A minibinder for a Nitrospira transcriptional regulator

A tyrosine sits in a loop at one end of this binding site, offering a ring to pack against and a hydroxyl for hydrogen bonds. It belongs to the target, a transcriptional regulator from Nitrospira, shown here as what may be a single domain. The binder is a helical miniprotein of 82 residues.

Target sequence: MEPIIPRDVGLFILKRIDSIAQLEAVLLLRQSPDTWWECKEVADRLYIPEKNCAPILAGLCGQGLLVCVNEQTKPVYRYRPDTGDLREMVDRLAYYYSKHLVPVSNLVHAKARTRIEGFARAFDLTSEE

Starting binder: MSVDEEEEEVLERFGRAGRMALLEAHFQFQLLNDIPGGEISPELRRAMIRLIILRTLRDFKNIEDSAIEEIREIRRRRRRRR

Modelled complex:
């Protein structure tokens, strides 16, 4: 029996996707891969604050999922995975997210919960043998 | 894209944004529930719950206001073309 989210897709989410807003942002730009977007335009289409969107887009560029170019005083972004393998993985992520919203969302949030648990353990707040 | 299709696209994005806000609120409650009861006062826990709720309601209000304005603009463009 195969898992609902294939193992390689699940590992990609855990490694690369830090939030639902980030996931929605990369998939939005993927739908119009030849379009250059300002941060405000992306934020408006996703109905999120621009201040929350800017670090998301910068992070996606750092991960090789978007390309960023400075136009005069403002960066603009476009969908461009660095490799064909990365592009195919994002295509599969889009598919599984569309079919299995909650399982994908749980994986996105599991990464952040793991960081919180590690932080708490470092402060010796939850350790018990 | 027809006017009906434009309005449906806005409503679909409105639904996705609302869905995203709910998923994030649920996650924030999960993080709060992960804090052991003795590590924060009951008063602080209640304040954090209220903050999550207020931020989520603000998010819904902002999403709704933006979507309504988009639909109004679509309808204004249709009338102006005549």
């Amino acid at each position: 029996m195969e898992p609902i989210i294939p193992r390689d897709v699940g590992l990609f989410i855990l490694k690369r996707i830090d939030s639902i807003a980030q996931l929605e942002a990369v998939l939005l730009l993927r739908q119009s891969p030849d379009t250059w977007w300002e941060c405000k335009e992306v934020a408006d289409r996703l109905y999120i604050p621009e201040k929350n969107c800017a670090p998301i887009l910068a992070g996606l560029c750092g991960q090789g999922l978007l390309v960023c170019v400075n136009e005069q005083t403002k960066p603009v972004y476009r969908y461009r995975p660095d490799t064909g393998d990365l592009r195919e993985m994002v295509d599969r992520l889009a598919y599984y997210y569309s079919k299995h919203l909650v399982p994908v969302s749980n994986l996105v949030h599991a990464k952040a919960r793991t960081r919180i648990e590690g932080f708490a353990r470092a402060f010796d707040l939850t350790s018990e043998e | 894209m027809s006017v009906d299709e434009e309005e449906e696209e806005v409503l679909e994005r409105f639904g996705r944004a609302g869905r995203m806000a709910l998923l994030e609120a649920h996650f924030q409650f999960q993080l709060l529930n992960d804090i052991p009861g003795g590590e924060i006062s009951p008063e602080l826990r209640r304040a954090m719950i209220r903050l999550i709720i207020l931020r989520t309601l603000r998010d819904f209000k902002n999403i709704e206001d933006s979507a309504i304005e988009e639909i109004r603009e679509i309808r204004r463009r249709r009338r102006r073309r005549r």

The tyrosine is target Y47, and both the first and second helices of the binder touch it. The first helix also runs past target R45 and E24, over I20 and L101, and on to H109 and R113. Every structure and outcome here comes from computation, and none from measurement. Each mutant carries one or two swaps in the binder and is compared with the parent sequence, meaning the best design up to that point.

1. R13D changes a first-helix arginine that packs against target R45 and Y47 and hydrogen-bonds to Y47 and the R45 backbone, with its positive charge close to that of R45. Predicted affinity increases greatly. D13 forms a salt bridge with R45, and binder R16 takes over the backbone hydrogen bond. Turning repulsion into attraction probably explains the gain, and this mutant becomes the parent sequence.

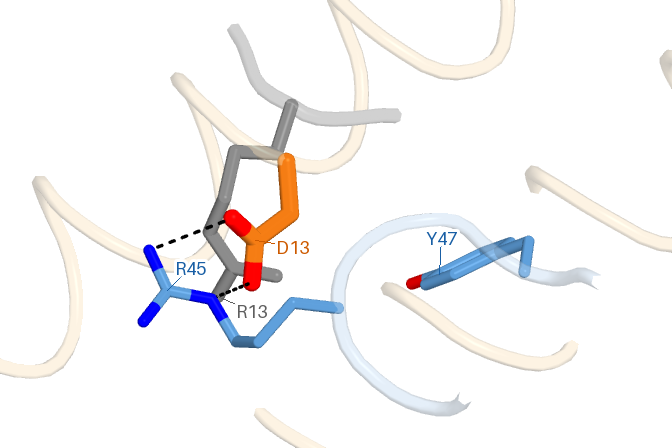
R13D beside target R45 and Y47, with the old side chain gray, the new one orange and target residues blue. Throughout, dashed lines are the polar contacts of just the one model drawn; the text follows the consensus of the predictions, so the two can differ.

2. D34E lengthens a first-helix acid that pairs with target R113 near the like-charged E117, while E70N alters a second-helix residue hydrogen-bonded to target Y47. The pair is predicted to improve binding. Both new residues keep those interactions, and the binder's own E24 gains a hydrogen bond to target H109. The contacts do not show which swap matters. Both are carried forward.

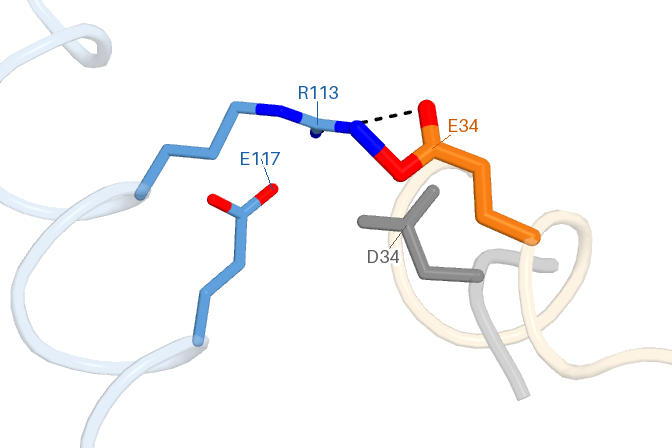
D34E with target R113 and E117.

3. A17V enlarges an alanine resting on target Y47, and R19W replaces an arginine that forms a salt bridge with target E24 and lies against L101. This mutant is expected to hurt badly, and it yields no reliable bound structure. Lost charge pairing, crowding by the larger side chains, or both could be responsible. The parent sequence stands.

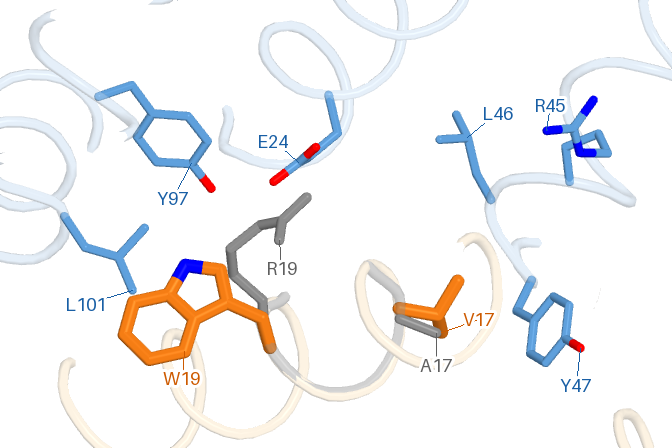
A17V and R19W overlaid on the parent's pose, near target E24, Y47 and L101.

4. F27I replaces a first-helix ring that lies across target H109, A112, R113 and I116. Predicted affinity decreases sharply. I27 reaches only S105 and H109, and two links elsewhere disappear: the salt bridge from binder R16 to target E24 and the hydrogen bond from binder Q30 to target N106. A short, branched side chain apparently cannot cover this patch as the broad ring does, so F27 stays.

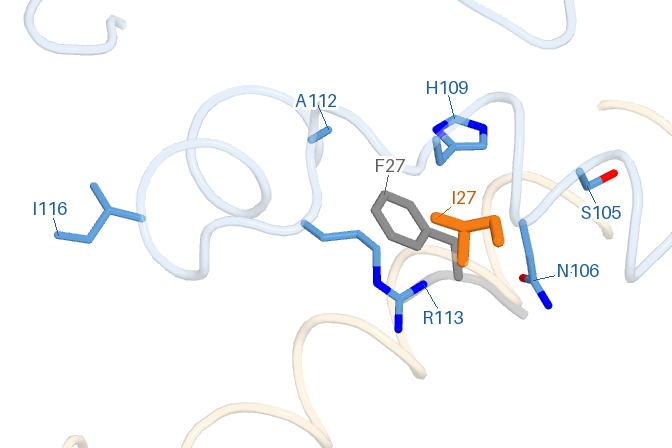
F27I with target S105, H109, A112, R113 and I116.

5. V10F enlarges a residue that only grazes target Y47, and M20R puts a charge where methionine packs against target I20, A21 and E24. Predicted affinity is essentially unchanged. F10 remains peripheral, while R20 keeps the packing and adds a salt bridge to target E24 and a hydrogen bond to the L46 backbone. Binder R16 loses its own bridge to that glutamate, so one ion pair may simply replace another. Neither swap is kept.

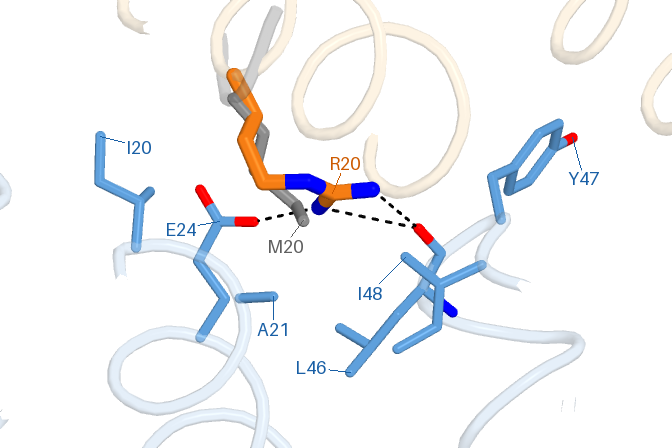
M20R among target I20, A21, E24 and L46.

6. E9Q and D13W remove two binder acids that each pack against target R45 and form a salt bridge with it, with D13 also touching Y47. Together they are predicted to impair binding severely. Q9 hardly reaches R45, W13 packs on R45 and Y47 without a charge to offer, and the binder shifts, taking its A17 and S66 off Y47. Loss of the acids is a likely cause, though tryptophan's bulk may contribute. Both swaps are dropped.

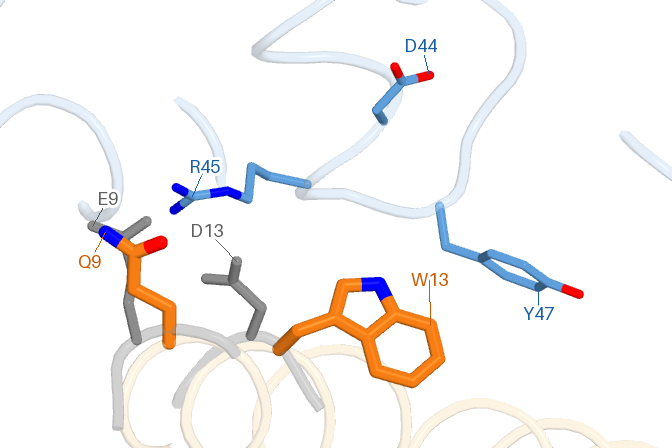
E9Q and D13W near target D44, R45 and Y47.

7. R16G removes a first-helix side chain that packs against target E24, forms a salt bridge with it and hydrogen-bonds to the R45 backbone. The swap is expected to hurt greatly, and no dependable pose emerges. Glycine can supply none of these side-chain interactions and may also loosen the helix. The parent keeps R16.

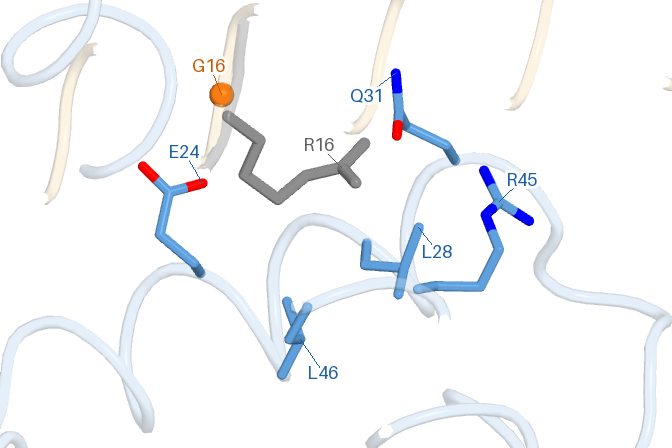
R16G overlaid on the parent's pose, near target E24, R45 and L46.

8. D13S shortens and neutralizes a partner of target R45, while F27L replaces the ring on target H109, A112, R113 and I116. Predicted affinity decreases by a large margin. S13 touches R45 without a salt bridge, and L27 retains only H109. The thinner packing echoes F27I, but the lost charge could matter too, and the mutant is set aside.

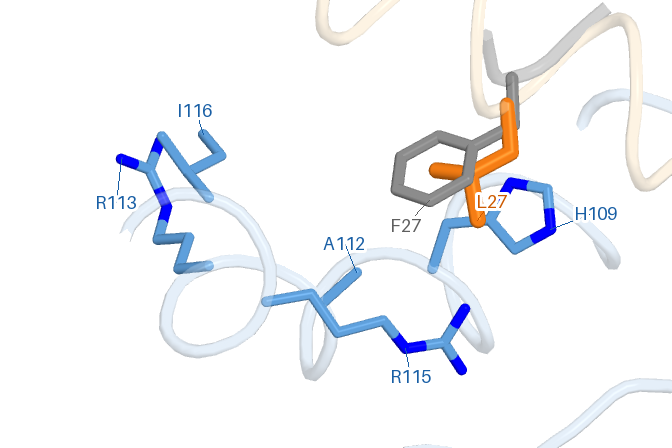
F27L with target H109, A112, R113 and I116.

9. D13L takes away a salt bridge to target R45, and R16E reverses the charge that pairs with target E24. The combination is predicted to impair binding heavily, leaving no trustworthy placement of the binder. In the parent's pose, E16 would face another acid and L13 could not balance R45, so either swap might be disruptive. Neither is carried forward.

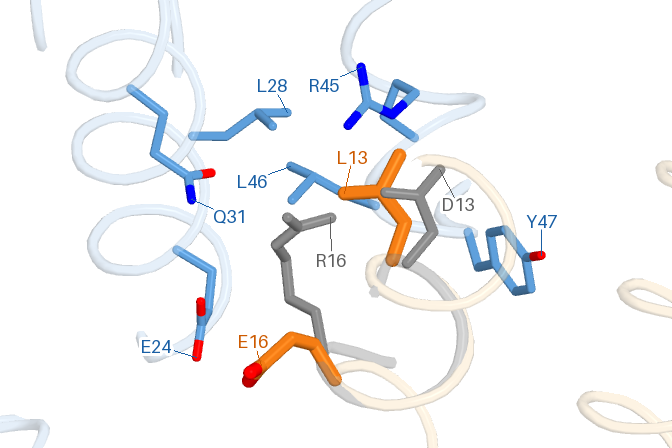
D13L and R16E overlaid on the parent's pose, near target E24, R45 and Y47.

10. D13Q substitutes an amide for the acid at target R45, and M20N shortens the side chain lying on target I20, A21 and E24. A large decrease in predicted affinity follows. Q13 hydrogen-bonds to R45, while N20 touches I20 and hydrogen-bonds to target E24. The pose moves, and binder R16 loses its bond to the R45 backbone. The new hydrogen bonds seem poor compensation for the lost charge and packing, and the parent is retained.

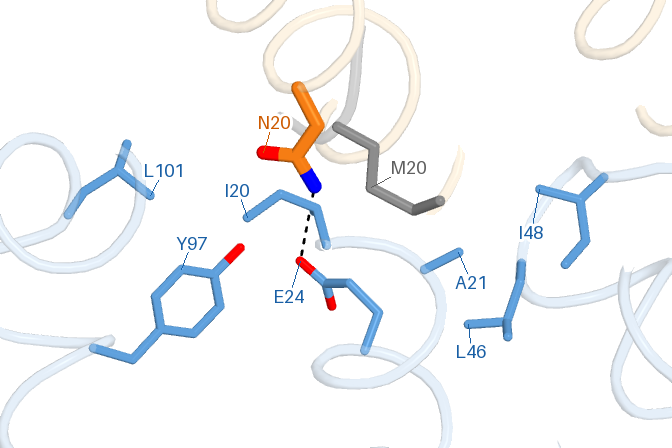
M20N beside target I20, A21 and E24.

11. R16M places a long, uncharged side chain where arginine links target E24 and the R45 backbone. This swap is expected to hurt considerably. M16 packs against target E24 and L46 but makes neither the salt bridge nor the hydrogen bond. Because methionine suits a helix and still fills space, this result and R16G together suggest that arginine's charged, hydrogen-bonding tip is what counts. R16 remains.

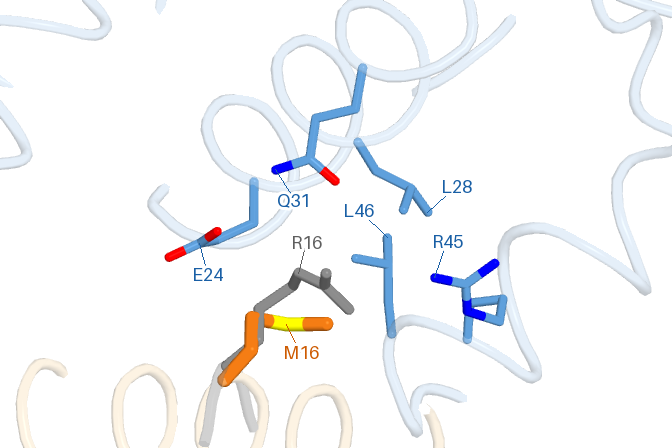
R16M with target E24, R45 and L46.

12. E34D restores the shorter acid opposite target R113, where glutamate also lies near E117, and S66Q lengthens a second-helix residue touching target Y47. Predicted affinity increases. D34 keeps the salt bridge without the close approach to E117, and Q66 still packs on Y47. Binder H26 gains a hydrogen bond to target N106 and binder Q30 packs on R113, although the bond from binder E24 to H109 is lost. Less repulsion or a better fit at Y47 could explain the gain. Both swaps enter the parent sequence.

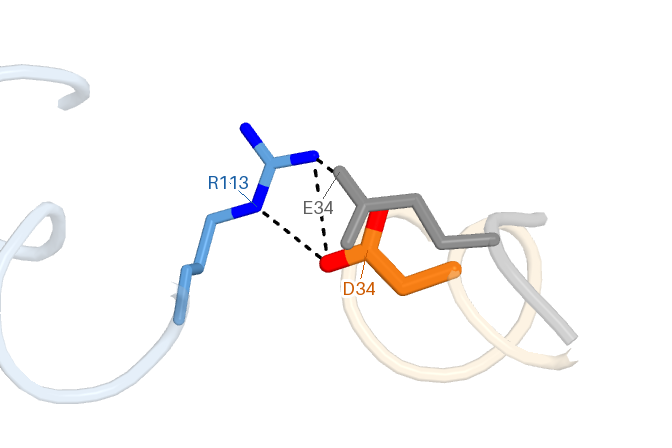
E34D beside target R113, with the previous binder overlaid on the new pose.

13. E39Y changes a binder loop acid that touches the like-charged target D124, and A67R enlarges a second-helix residue at the fringe of target Y47. The pair is expected to make little difference. Y39 packs against target A120, L125 and T126 and hydrogen-bonds to the A120 backbone, while R67 stays marginal. Extra contacts at this edge of the site apparently add little, and the parent is unchanged.

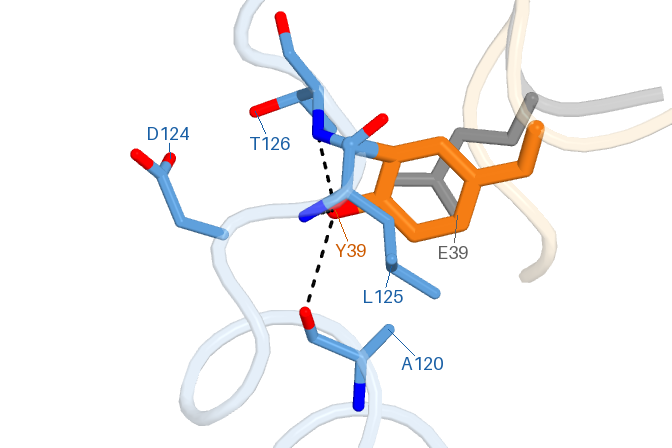
E39Y with target A120, D124, L125 and T126.

14. L23V shrinks a first-helix residue nestled among target I20, Y97, L101 and S105, while Q30R replaces a glutamine that hydrogen-bonds to target N106 and packs on R113. The mutant is predicted to impair binding. V23 no longer reaches Y97, R30 keeps the bond to N106 but leaves R113, and binder H26 loses its bond to N106. Poorer filling of the hydrophobic patch is plausible, as is a cost from added positive charge near R113. Both swaps are discarded.

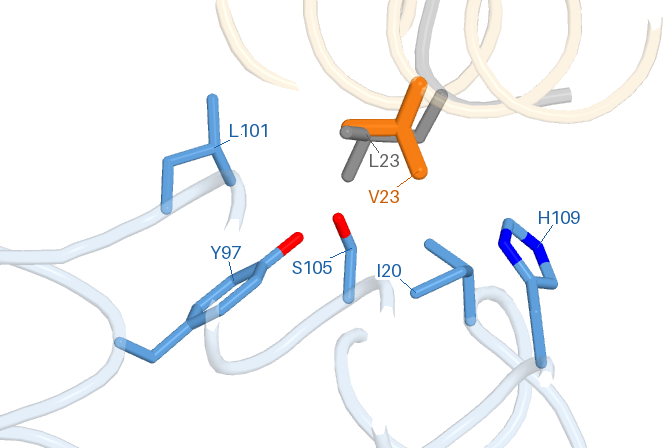
L23V among target I20, Y97, L101 and S105.

15. Q30S shortens the glutamine spanning target N106 and R113, and A67R again extends the alanine that skims target Y47. Predicted affinity holds about level. S30 hydrogen-bonds to R113 instead of N106, binder E24 regains its bond to target H109, and R67 makes little contact. Position 30 seems able to trade one polar partner for another. The parent sequence is kept.

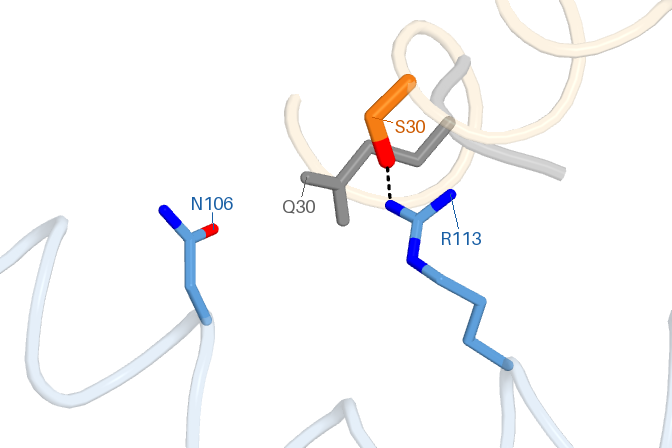
Q30S with target N106 and R113.

16. D34E lengthens the partner of target R113, and F60L alters a second-helix residue with no consistent target contact. No real change in binding is predicted. E34 keeps the salt bridge and again approaches target E117, nearby hydrogen bonds rearrange, and L60 stays out of the interface. Either acid seems acceptable at 34, which hints, without proving it, that the gains in mutants 2 and 12 owe more to E70N and S66Q. Neither new swap is adopted.

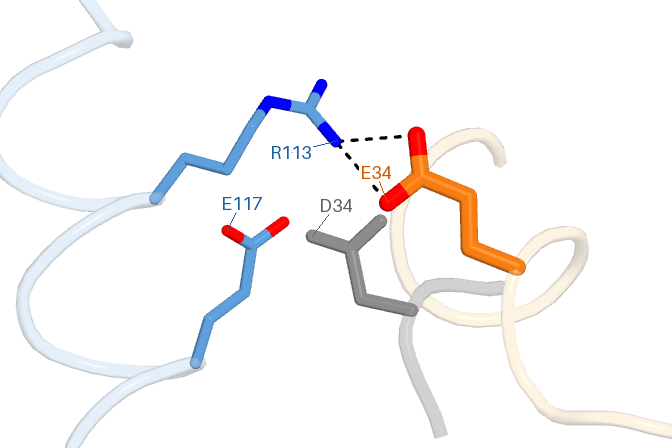
D34E near target R113 and E117.

17. D13L and D34S remove the acids paired with target R45 and R113, near opposite ends of the interface. Predicted affinity decreases steeply, and the complex has no credible pose. These salt bridges may hold the long helix in register, though their separate shares are unknown. The parent keeps both aspartates.

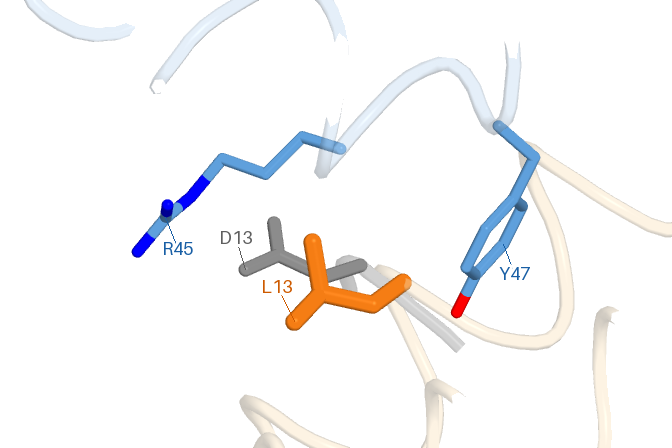
D13L near target R45 and Y47.

18. D34Y replaces the acid paired with target R113, and E39R reverses the loop charge next to target D124. The two are expected to hurt. Y34 packs on target E117 with no bridge to R113, and R39 only brushes D124 through S127, forming no salt bridge. Binder H26 and Q30 also lose contacts with target N106 and R113, respectively. An ion pair lost with none gained is a likely reason, and the swaps are not kept.

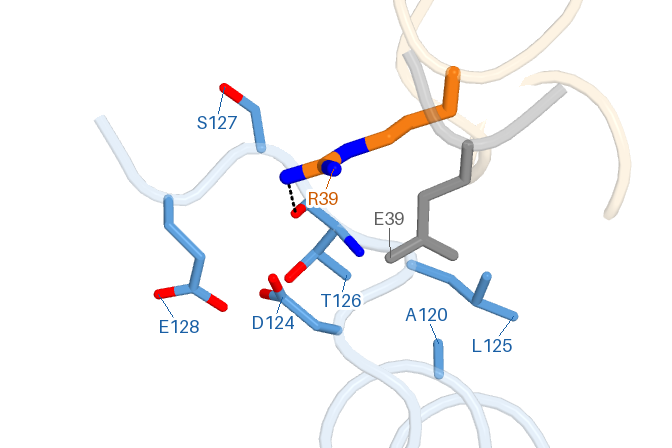
E39R beside target D124, L125, T126 and S127.

19. V10P puts proline in the first helix, where valine just brushes target Y47, and D34E again lengthens the partner of target R113. This mutant is predicted to impair binding greatly. E34 keeps its salt bridge, but P10 makes no lasting contact, and binder E9 and D13 lose packing on target R45 and Y47, respectively. Since D34E is tolerated in mutant 16, the likelier cause is proline distorting the helix between these acids. The parent is retained.

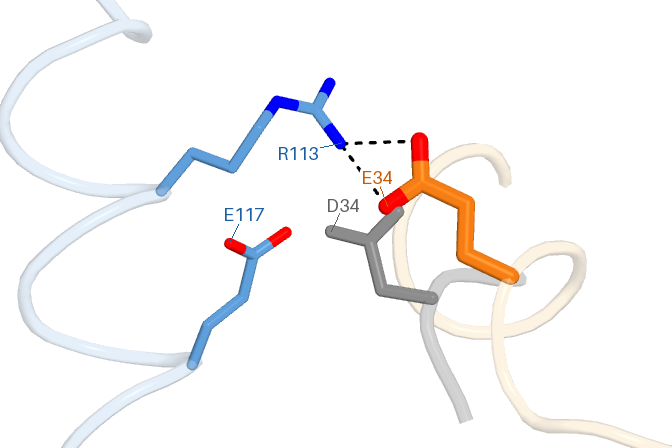
D34E opposite target R113 and E117.

The best design overall is mutant 12, which carries R13D, S66Q and E70N, with position 34 back at its original aspartate. Its interface is modelled with confidence, and its predicted affinity is far above that of the starting binder.

Final binder: MSVDEEEEEVLEDFGRAGRMALLEAHFQFQLLNDIPGGEISPELRRAMIRLIILRTLRDFKNIEDQAIENIREIRRRRRRRR

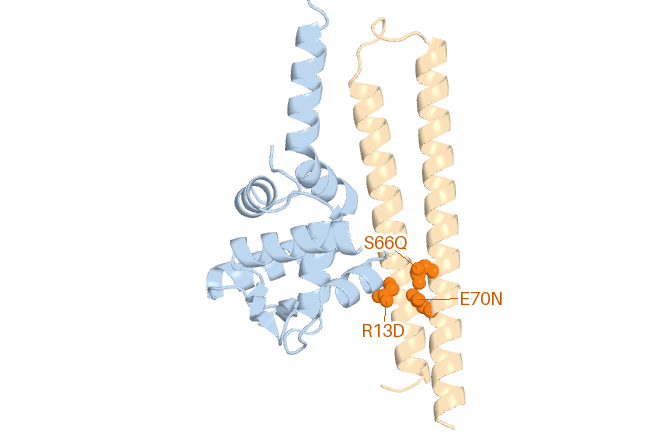
The final complex, with the target pale blue, the binder pale orange and the side chains that differ from the start as orange spheres.

The predictions favor a long, unbroken helix whose charges complement the target's. The clearest evidence from single swaps supports aspartate at binder position 13 for target R45, arginine at 16 for target E24 and the R45 backbone, and phenylalanine at 27 for the patch around target H109, A112 and R113.

Paired swaps suggest, less firmly, keeping an acid at 9 for target R45 and either acid at 34 for target R113. They also favor a small residue at 17 against target Y47, arginine at 19 for target E24, a long side chain at 20 over target I20 and A21, and leucine at 23 against target Y97 and L101. On the second helix, Q66 and N70 offer neutral amides to target Y47, and each arrives in a mutant predicted to improve binding. Position 30 accepts glutamine or serine, while the extra contacts made by tyrosine at 39 bring no evident gain.

The predictions argue against positive charge at 13, removing the acids that face target R45 and R113, losing the arginine at 16, smaller aliphatic residues at 27, and proline within the first helix.